Scientist: The target is a bacterial UBP-type domain-containing protein, possibly just one domain of it: MDLDGACTHINALGAVTRPKKLECEDCIKIGADWVHLRTCQTCGGTRCCDSSPNRHASRHAKSSGHPVVSSAEPGERWLYCYPDDNAAEY

The starting binder is this nanobody, numbered sequentially along the chain: EVQLVESGGGVVQPGRSLRLSCAASGFTIRLNFMSWVRQAPGKGLEWIGDIRLGGGLYYNPSLKSLVTISRDDSTNTLYLQMNSLRAEDTAIYYCAKKHINNEDLFSLWGKGTLVTVSS

The two are predicted to dock like this:
Amino acid sequence: MDLDGACTHINALGAVTRPKKLECEDCIKIGADWVHLRTCQTCGGTRCCDSSPNRHASRHAKSSGHPVVSSAEPGERWLYCYPDDNAAEY
Amino acid sequence: EVQLVESGGGVVQPGRSLRLSCAASGFTIRLNFMSWVRQAPGKGLEWIGDIRLGGGLYYNPSLKSLVTISRDDSTNTLYLQMNSLRAEDTAIYYCAKKHINNEDLFSLWGKGTLVTVSS
């Protein structure tokens, strides 16, 4: 992709992966709540944001090395790269 | 230079409306999480709301019926519309930039603009 202000990790994406379900897959396993959702652009998993108690999305990015998430919130069309601390709108 | 500059404050009568502006320079507000926060005399900071990439809006539930956040990407300016102002809305109003990765952290603050609601 060639997105305004985007780092190489974000621009390496061919297309944006959308969430399969609007839930944090890791929070469901432990009965926890989340605030907002992010969808990993490498594996497609949807996990909770850093404002959530468990911060599953950033923990996944750290443990897996998958660099980029999309917002999974309705009406939001942006990507975030954890290693580069960089965002872009699509 | 990276900065945020609020304007539009002043003395206003109860029941009136007021629109505050926040001019950003050195970065693009469209690509960031932007916030309004206020501080009443002798009190702590009170978060008003956020606008994110894509225009997503989030408000403090106690203020949601009184305020509207918007932005103009062409002028790189953030706005706060306040309606039906009361004496308790007297405060210094700040715009701020949040960390994209951690929505609880602010990375840049404006100097603030004072709003005094007084008859």

Colleague: The structures and binding effects here are all model predictions, so experiments might show something different.

Scientist: What does Leu31Tyr+Phe33Leu do in the binder's CDR1?

Colleague: It is predicted to be deleterious. Leu31 has no stable contact to begin with, while Phe33 rests against target Trp78. The candidate cannot be placed reliably, so its contacts are unknown. Losing the aromatic ring beside Trp78 may matter, but so may the bulkier tyrosine.

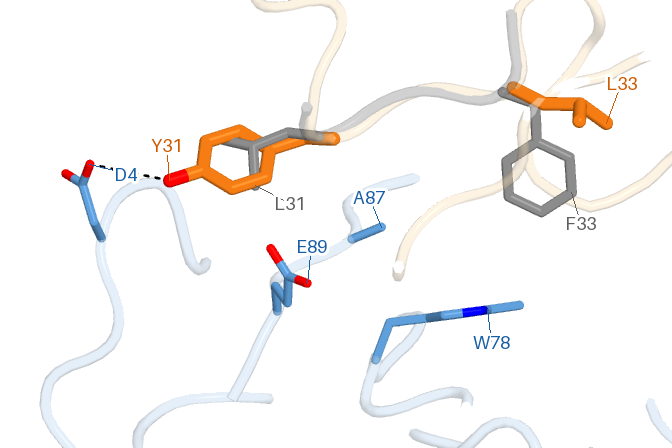
Leu31Tyr+Phe33Leu near target Trp78, Ala87 and Glu89, with old side chains gray, new ones orange and target residues blue. Dashes in these pictures mark polar contacts in a single prediction; the text goes by what most predictions agree on, which may be fewer bonds.

Scientist: What about Leu31Asp+Arg52Ser?

Colleague: That pair is predicted to be strongly deleterious. Arg52, in CDR2, forms a salt bridge with target Glu76 and a hydrogen bond to His36, though it lies near the target's positive Arg38. No dependable pose emerges for the candidate. Serine cannot keep that bridge, and Asp31 adds negative charge to a loop facing acidic target residues, so either could contribute.

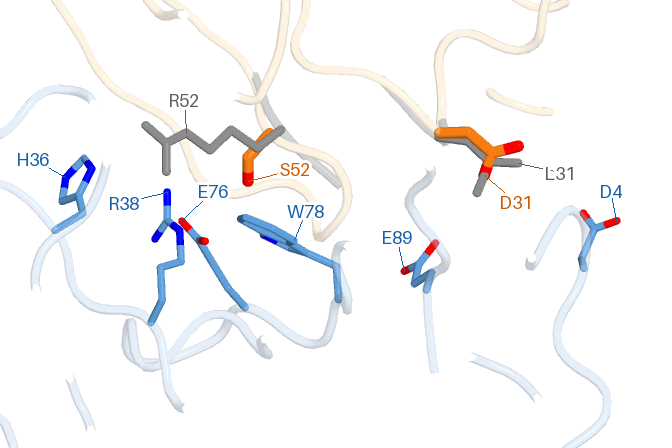
Leu31Asp+Arg52Ser laid onto the earlier design's pose, with target His36, Arg38 and Glu76.

Scientist: And Ile100Glu+Asn102Leu, in CDR3?

Colleague: The predicted effect is strongly deleterious. Ile100 lies against target Tyr80 and Ala87, whereas Asn102 only grazes target Asp50 and Arg55. The new arrangement is uncertain, but putting a charge on a nonpolar patch and a greasy side chain beside charged residues plausibly suits neither site.

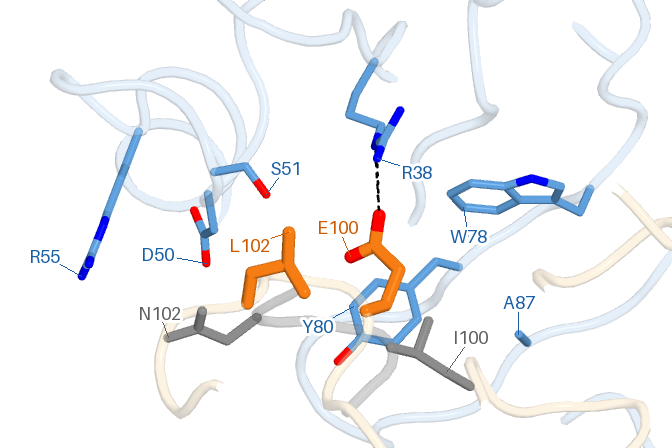
Ile100Glu+Asn102Leu with target Asp50, Arg55, Tyr80 and Ala87.

Scientist: How does Ile100Arg fare alone?

Colleague: It is predicted to be deleterious. Isoleucine's contacts with target Tyr80 and Ala87 give way to an unresolved pose. Since this edit stands alone, it suggests that the patch prefers a hydrophobic group to a charged one, which also fits the glutamate candidate.

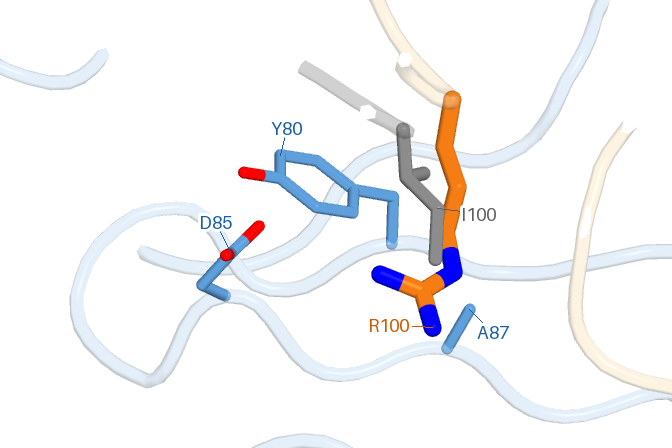
Ile100Arg with target Tyr80, Asp85 and Ala87.

Scientist: What comes of Arg30Lys+Gly54Tyr?

Colleague: A strongly deleterious effect is predicted. Arg30, in CDR1, forms salt bridges with target Asp4 and Glu89, and Gly54, in CDR2, just brushes that same glutamate. The candidate's placement is unreliable. Lysine keeps the charge but may not span both acids as arginine does, and tyrosine may not fit where glycine sits.

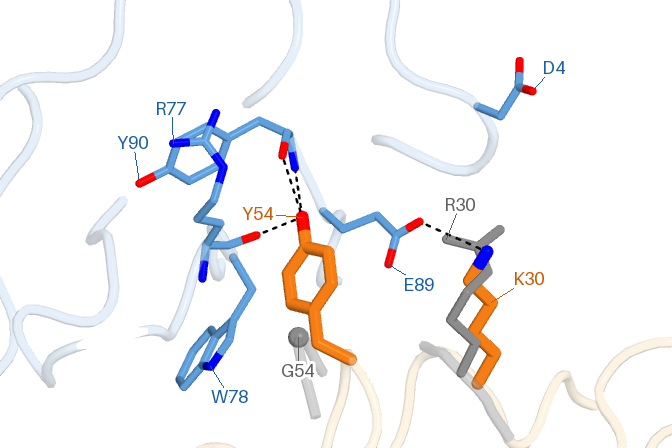
Arg30Lys+Gly54Tyr with target Asp4, Arg77 and Glu89.

Scientist: And Asn101Tyr+Glu103Ala, back in CDR3?

Colleague: This is predicted to be strongly deleterious, so the start remains the working design. Asn101 hydrogen bonds to target Asp50 and nestles against Tyr80 and Tyr82. The binder's Glu103 pairs with target Arg38 and hydrogen bonds to Ser51. The new contacts cannot be assigned, but alanine lacks glutamate's polar group, and tyrosine could crowd the site.

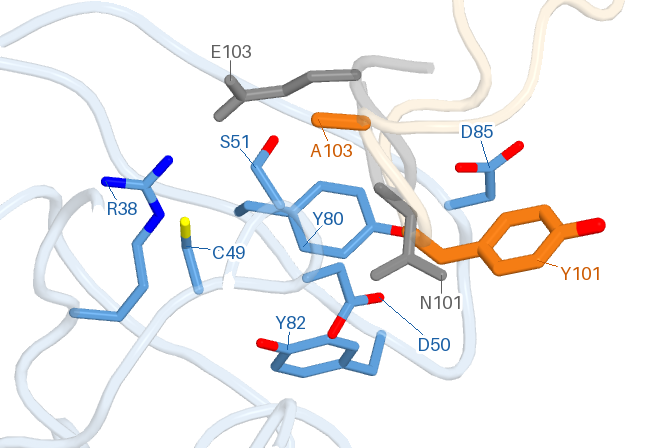
Asn101Tyr+Glu103Ala with target Arg38, Asp50, Ser51, Tyr80 and Tyr82.

Scientist: What happens with Leu53Ile, in CDR2?

Colleague: This edit is predicted to be beneficial and enters the working design. Leucine touches target Trp78 and Ala87, while isoleucine keeps only Trp78, so the contacts don't explain the gain. Branching closer to the backbone may simply fit the loop better.

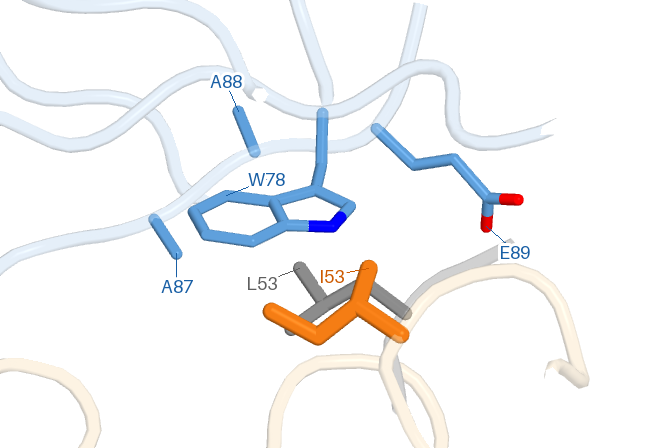
Leu53Ile with target Trp78, Ala87 and Glu89.

Scientist: What does Gly56Ile+Asn101Asp do on top of that?

Colleague: It is predicted to be beneficial, and both edits are kept. Gly56, in CDR2, has no lasting contact, whereas isoleucine reaches target Glu76. Asp101 stays against target Tyr80 and Tyr82, adding a salt bridge to Arg38, a hydrogen bond to Tyr82 and contact with Cys49. It also hydrogen bonds to the backbone of target Asp50 and Ser51, which may help offset the nearby negative charge of Asp50.

Elsewhere, the binder's His99 gains a hydrogen bond to target Tyr80, and its Arg52 leaves target His36 and the like-charged Arg38. Neither edit can take the credit alone.

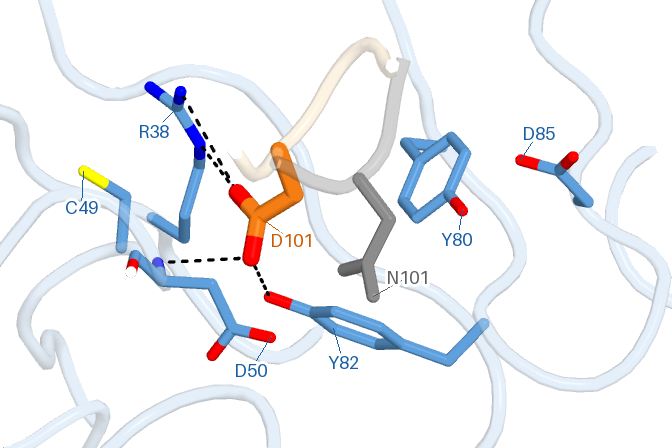
Asn101Asp with target Arg38, Cys49, Asp50, Tyr80 and Tyr82.

Scientist: What about Ile56Val+Asp101Met at those same positions?

Colleague: The pair is predicted to be deleterious. Valine still touches target Glu76. Methionine lies against target Val69, Trp78, Tyr80 and Tyr82 but gives up the Arg38 salt bridge and most of aspartate's hydrogen bonds. The binder's Glu103 takes over the bridge, while its His99 loses the bond to target Tyr80. Nonpolar contact may be a poor substitute for that polar network, though the smaller valine could also contribute.

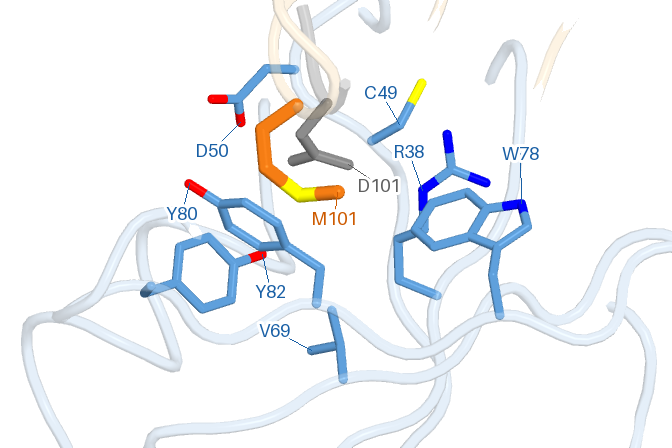
Asp101Met with target Arg38, Val69, Trp78, Tyr80 and Tyr82.

Scientist: How does Ile53Leu+Glu103Pro fare?

Colleague: Its predicted effect is strongly deleterious. In the working design Ile53 touches target Trp78 and Glu89, and leucine adds Ala87. Proline stays against target Ser51 but loses Glu103's hydrogen bonds to that serine and to target His36. The binder's His99 also loses its hydrogen bond. Leucine was already the less favored residue at 53, and proline, which is rigid and has no backbone NH, may disturb CDR3 as well.

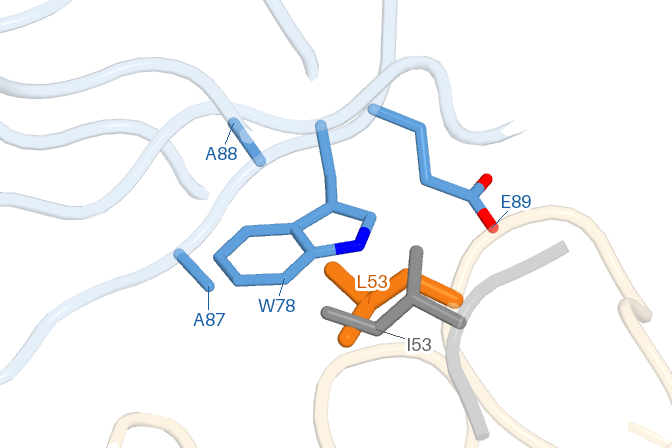
Ile53Leu with target Trp78, Ala87 and Glu89.

Scientist: And Ile53Phe+Asp101Lys?

Colleague: That candidate is predicted to be deleterious. Phenylalanine keeps isoleucine's contacts and adds target Ala87. Lysine remains against target Tyr80 and Tyr82 but pairs with Asp50 instead of Arg38, and aspartate's hydrogen bonds disappear, as does that of binder His99. One new salt bridge may not repay those losses, although the ring at 53 could share the blame.

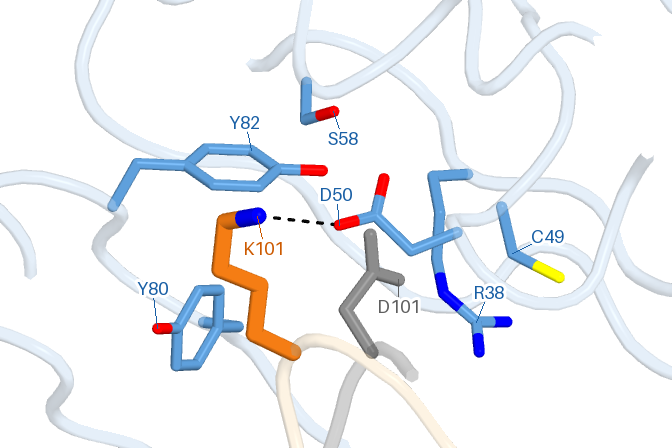
Asp101Lys with target Arg38, Asp50, Tyr80 and Tyr82.

Scientist: What comes of Ile53Arg+Asp101Trp?

Colleague: Together they are predicted to be strongly deleterious. Ile53's packing against target Trp78 and Asp101's network around target Arg38 give way to a pose too uncertain to read. Arginine may be ill suited to a packing role here, and tryptophan is probably too large for aspartate's site, besides lacking its charge.

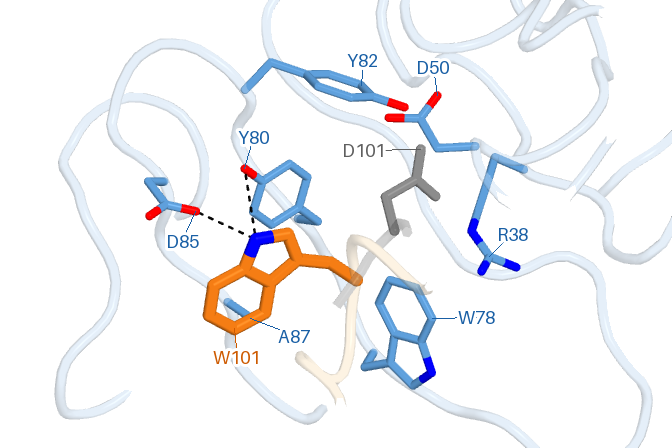
Asp101Trp with target Arg38, Asp50, Tyr80 and Tyr82.

Scientist: What about Ile53Trp+Gly54His?

Colleague: A strongly deleterious effect is predicted for this pair. Ile53 sits against target Trp78 and Glu89, with Gly54 skimming the latter. There is no trustworthy placement for the candidate, but two adjacent rings may be more than this part of CDR2 can accommodate.

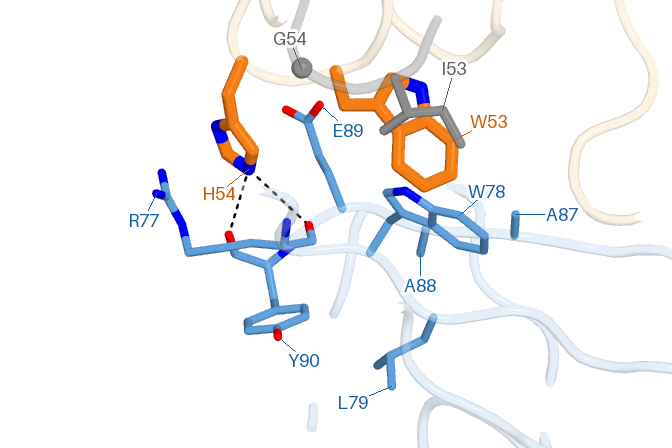
Ile53Trp+Gly54His with target Arg77, Trp78 and Glu89.

Scientist: What does Leu31Val+Ser107Gln do?

Colleague: It is predicted to be beneficial, and both edits join the working design. Leu31 by now rests on target Ala88, while valine only grazes Ala87, Ala88 and Glu89. Ser107, in CDR3, has no persistent partner, but the longer glutamine hydrogen bonds to target Asp85. The binder's Arg30 loses its bridge to target Asp4. The new hydrogen bond is a plausible source of the gain, but the edits' effects cannot be separated.

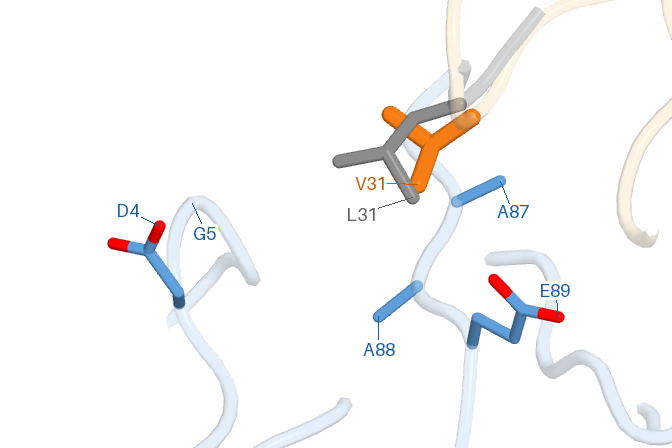
Leu31Val with target Ala87, Ala88 and Glu89.

Scientist: How does Ile53Phe+Asp101Glu fare?

Colleague: This candidate is predicted to be strongly deleterious. Phenylalanine again adds target Ala87, and glutamate keeps most of aspartate's contacts, including the bridge to target Arg38. The binder's His99 and Gln107 lose their hydrogen bonds to target Tyr80 and Asp85, while its Gly54, Tyr58 and Glu103 gain polar contacts. The longer acid may displace CDR3, but the contacts don't fully explain so large a drop.

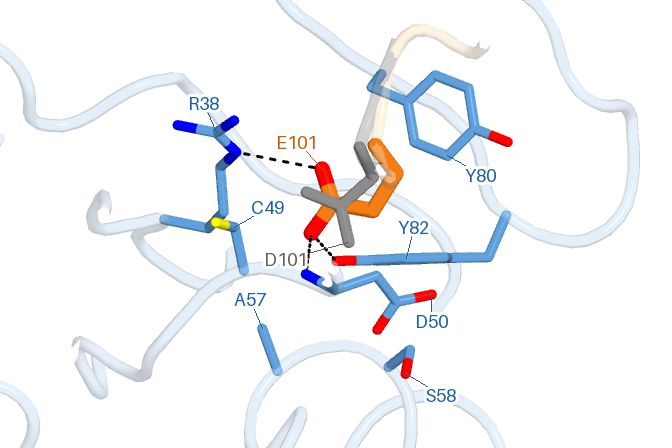
Asp101Glu with target Arg38, Cys49, Asp50, Tyr80 and Tyr82.

Scientist: And Gly54Arg+Ile100Val?

Colleague: The predicted effect is deleterious. Where glycine hardly meets target Glu89, arginine lies against it and hydrogen bonds to the backbone of Tyr90, but it also approaches the target's positive Arg77. Valine keeps Ile100's contacts with target Trp78 and Tyr80 and adds Ala87, and binder Arg30 regains target Asp4. Charge repulsion, lost glycine flexibility or the smaller side chain at 100 might outweigh those gains.

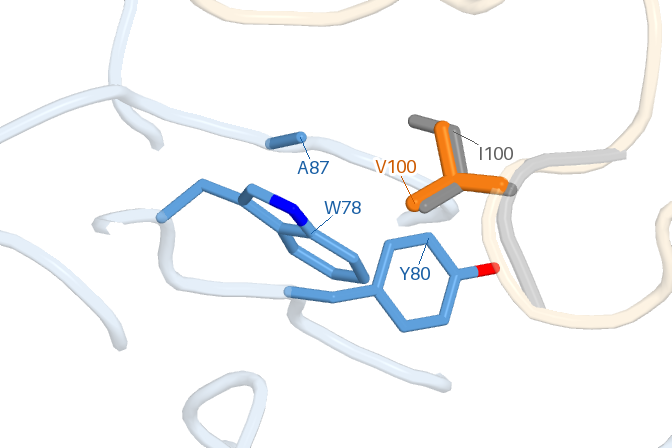
Ile100Val with target Trp78, Tyr80 and Ala87.

Scientist: Which design is best overall?

Colleague: The one carrying Leu31Val+Leu53Ile+Gly56Ile+Asn101Asp+Ser107Gln. Together these edits are predicted to be strongly beneficial relative to the start, and the interface is modelled with confidence. Its sequence is: EVQLVESGGGVVQPGRSLRLSCAASGFTIRVNFMSWVRQAPGKGLEWIGDIRIGGILYYNPSLKSLVTISRDDSTNTLYLQMNSLRAEDTAIYYCAKKHIDNEDLFQLWGKGTLVTVSS

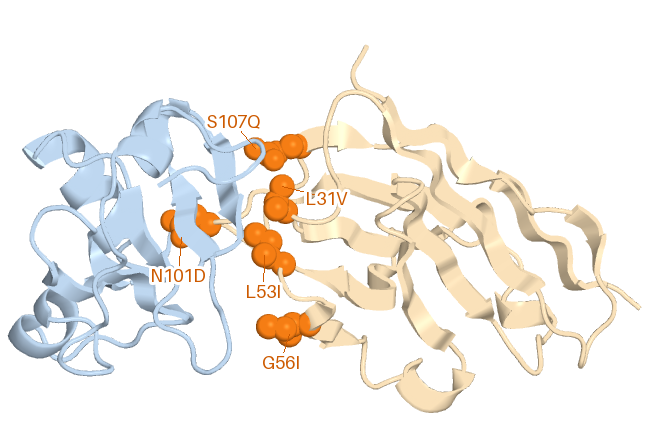
The whole final complex, with the target pale blue, the binder pale orange and side chains that differ from the start as orange spheres.

Scientist: So what does this target want from a binder?

Colleague: The predictions favor hydrophobic side chains over target Trp78 and Tyr80, supplied by binder Phe33, Ile53 and Ile100, with Ile56 against target Glu76. Beside that patch they favor a short acid at binder position 101, which reaches target Arg38, Tyr82 and the backbone around Asp50. Polar partners complete the interface: binder Arg30, His99, Glu103 and Gln107 meet target Glu89, Tyr80, Ser51 and Asp85, respectively.

They disfavor charge at binder position 100, large side chains at 53 and 54, proline at 103, and longer or bulkier residues at 101, even another acid. Most of these preferences come from paired edits and are tentative. Only isoleucine over leucine at 53 and isoleucine over arginine at 100 rest on single edits.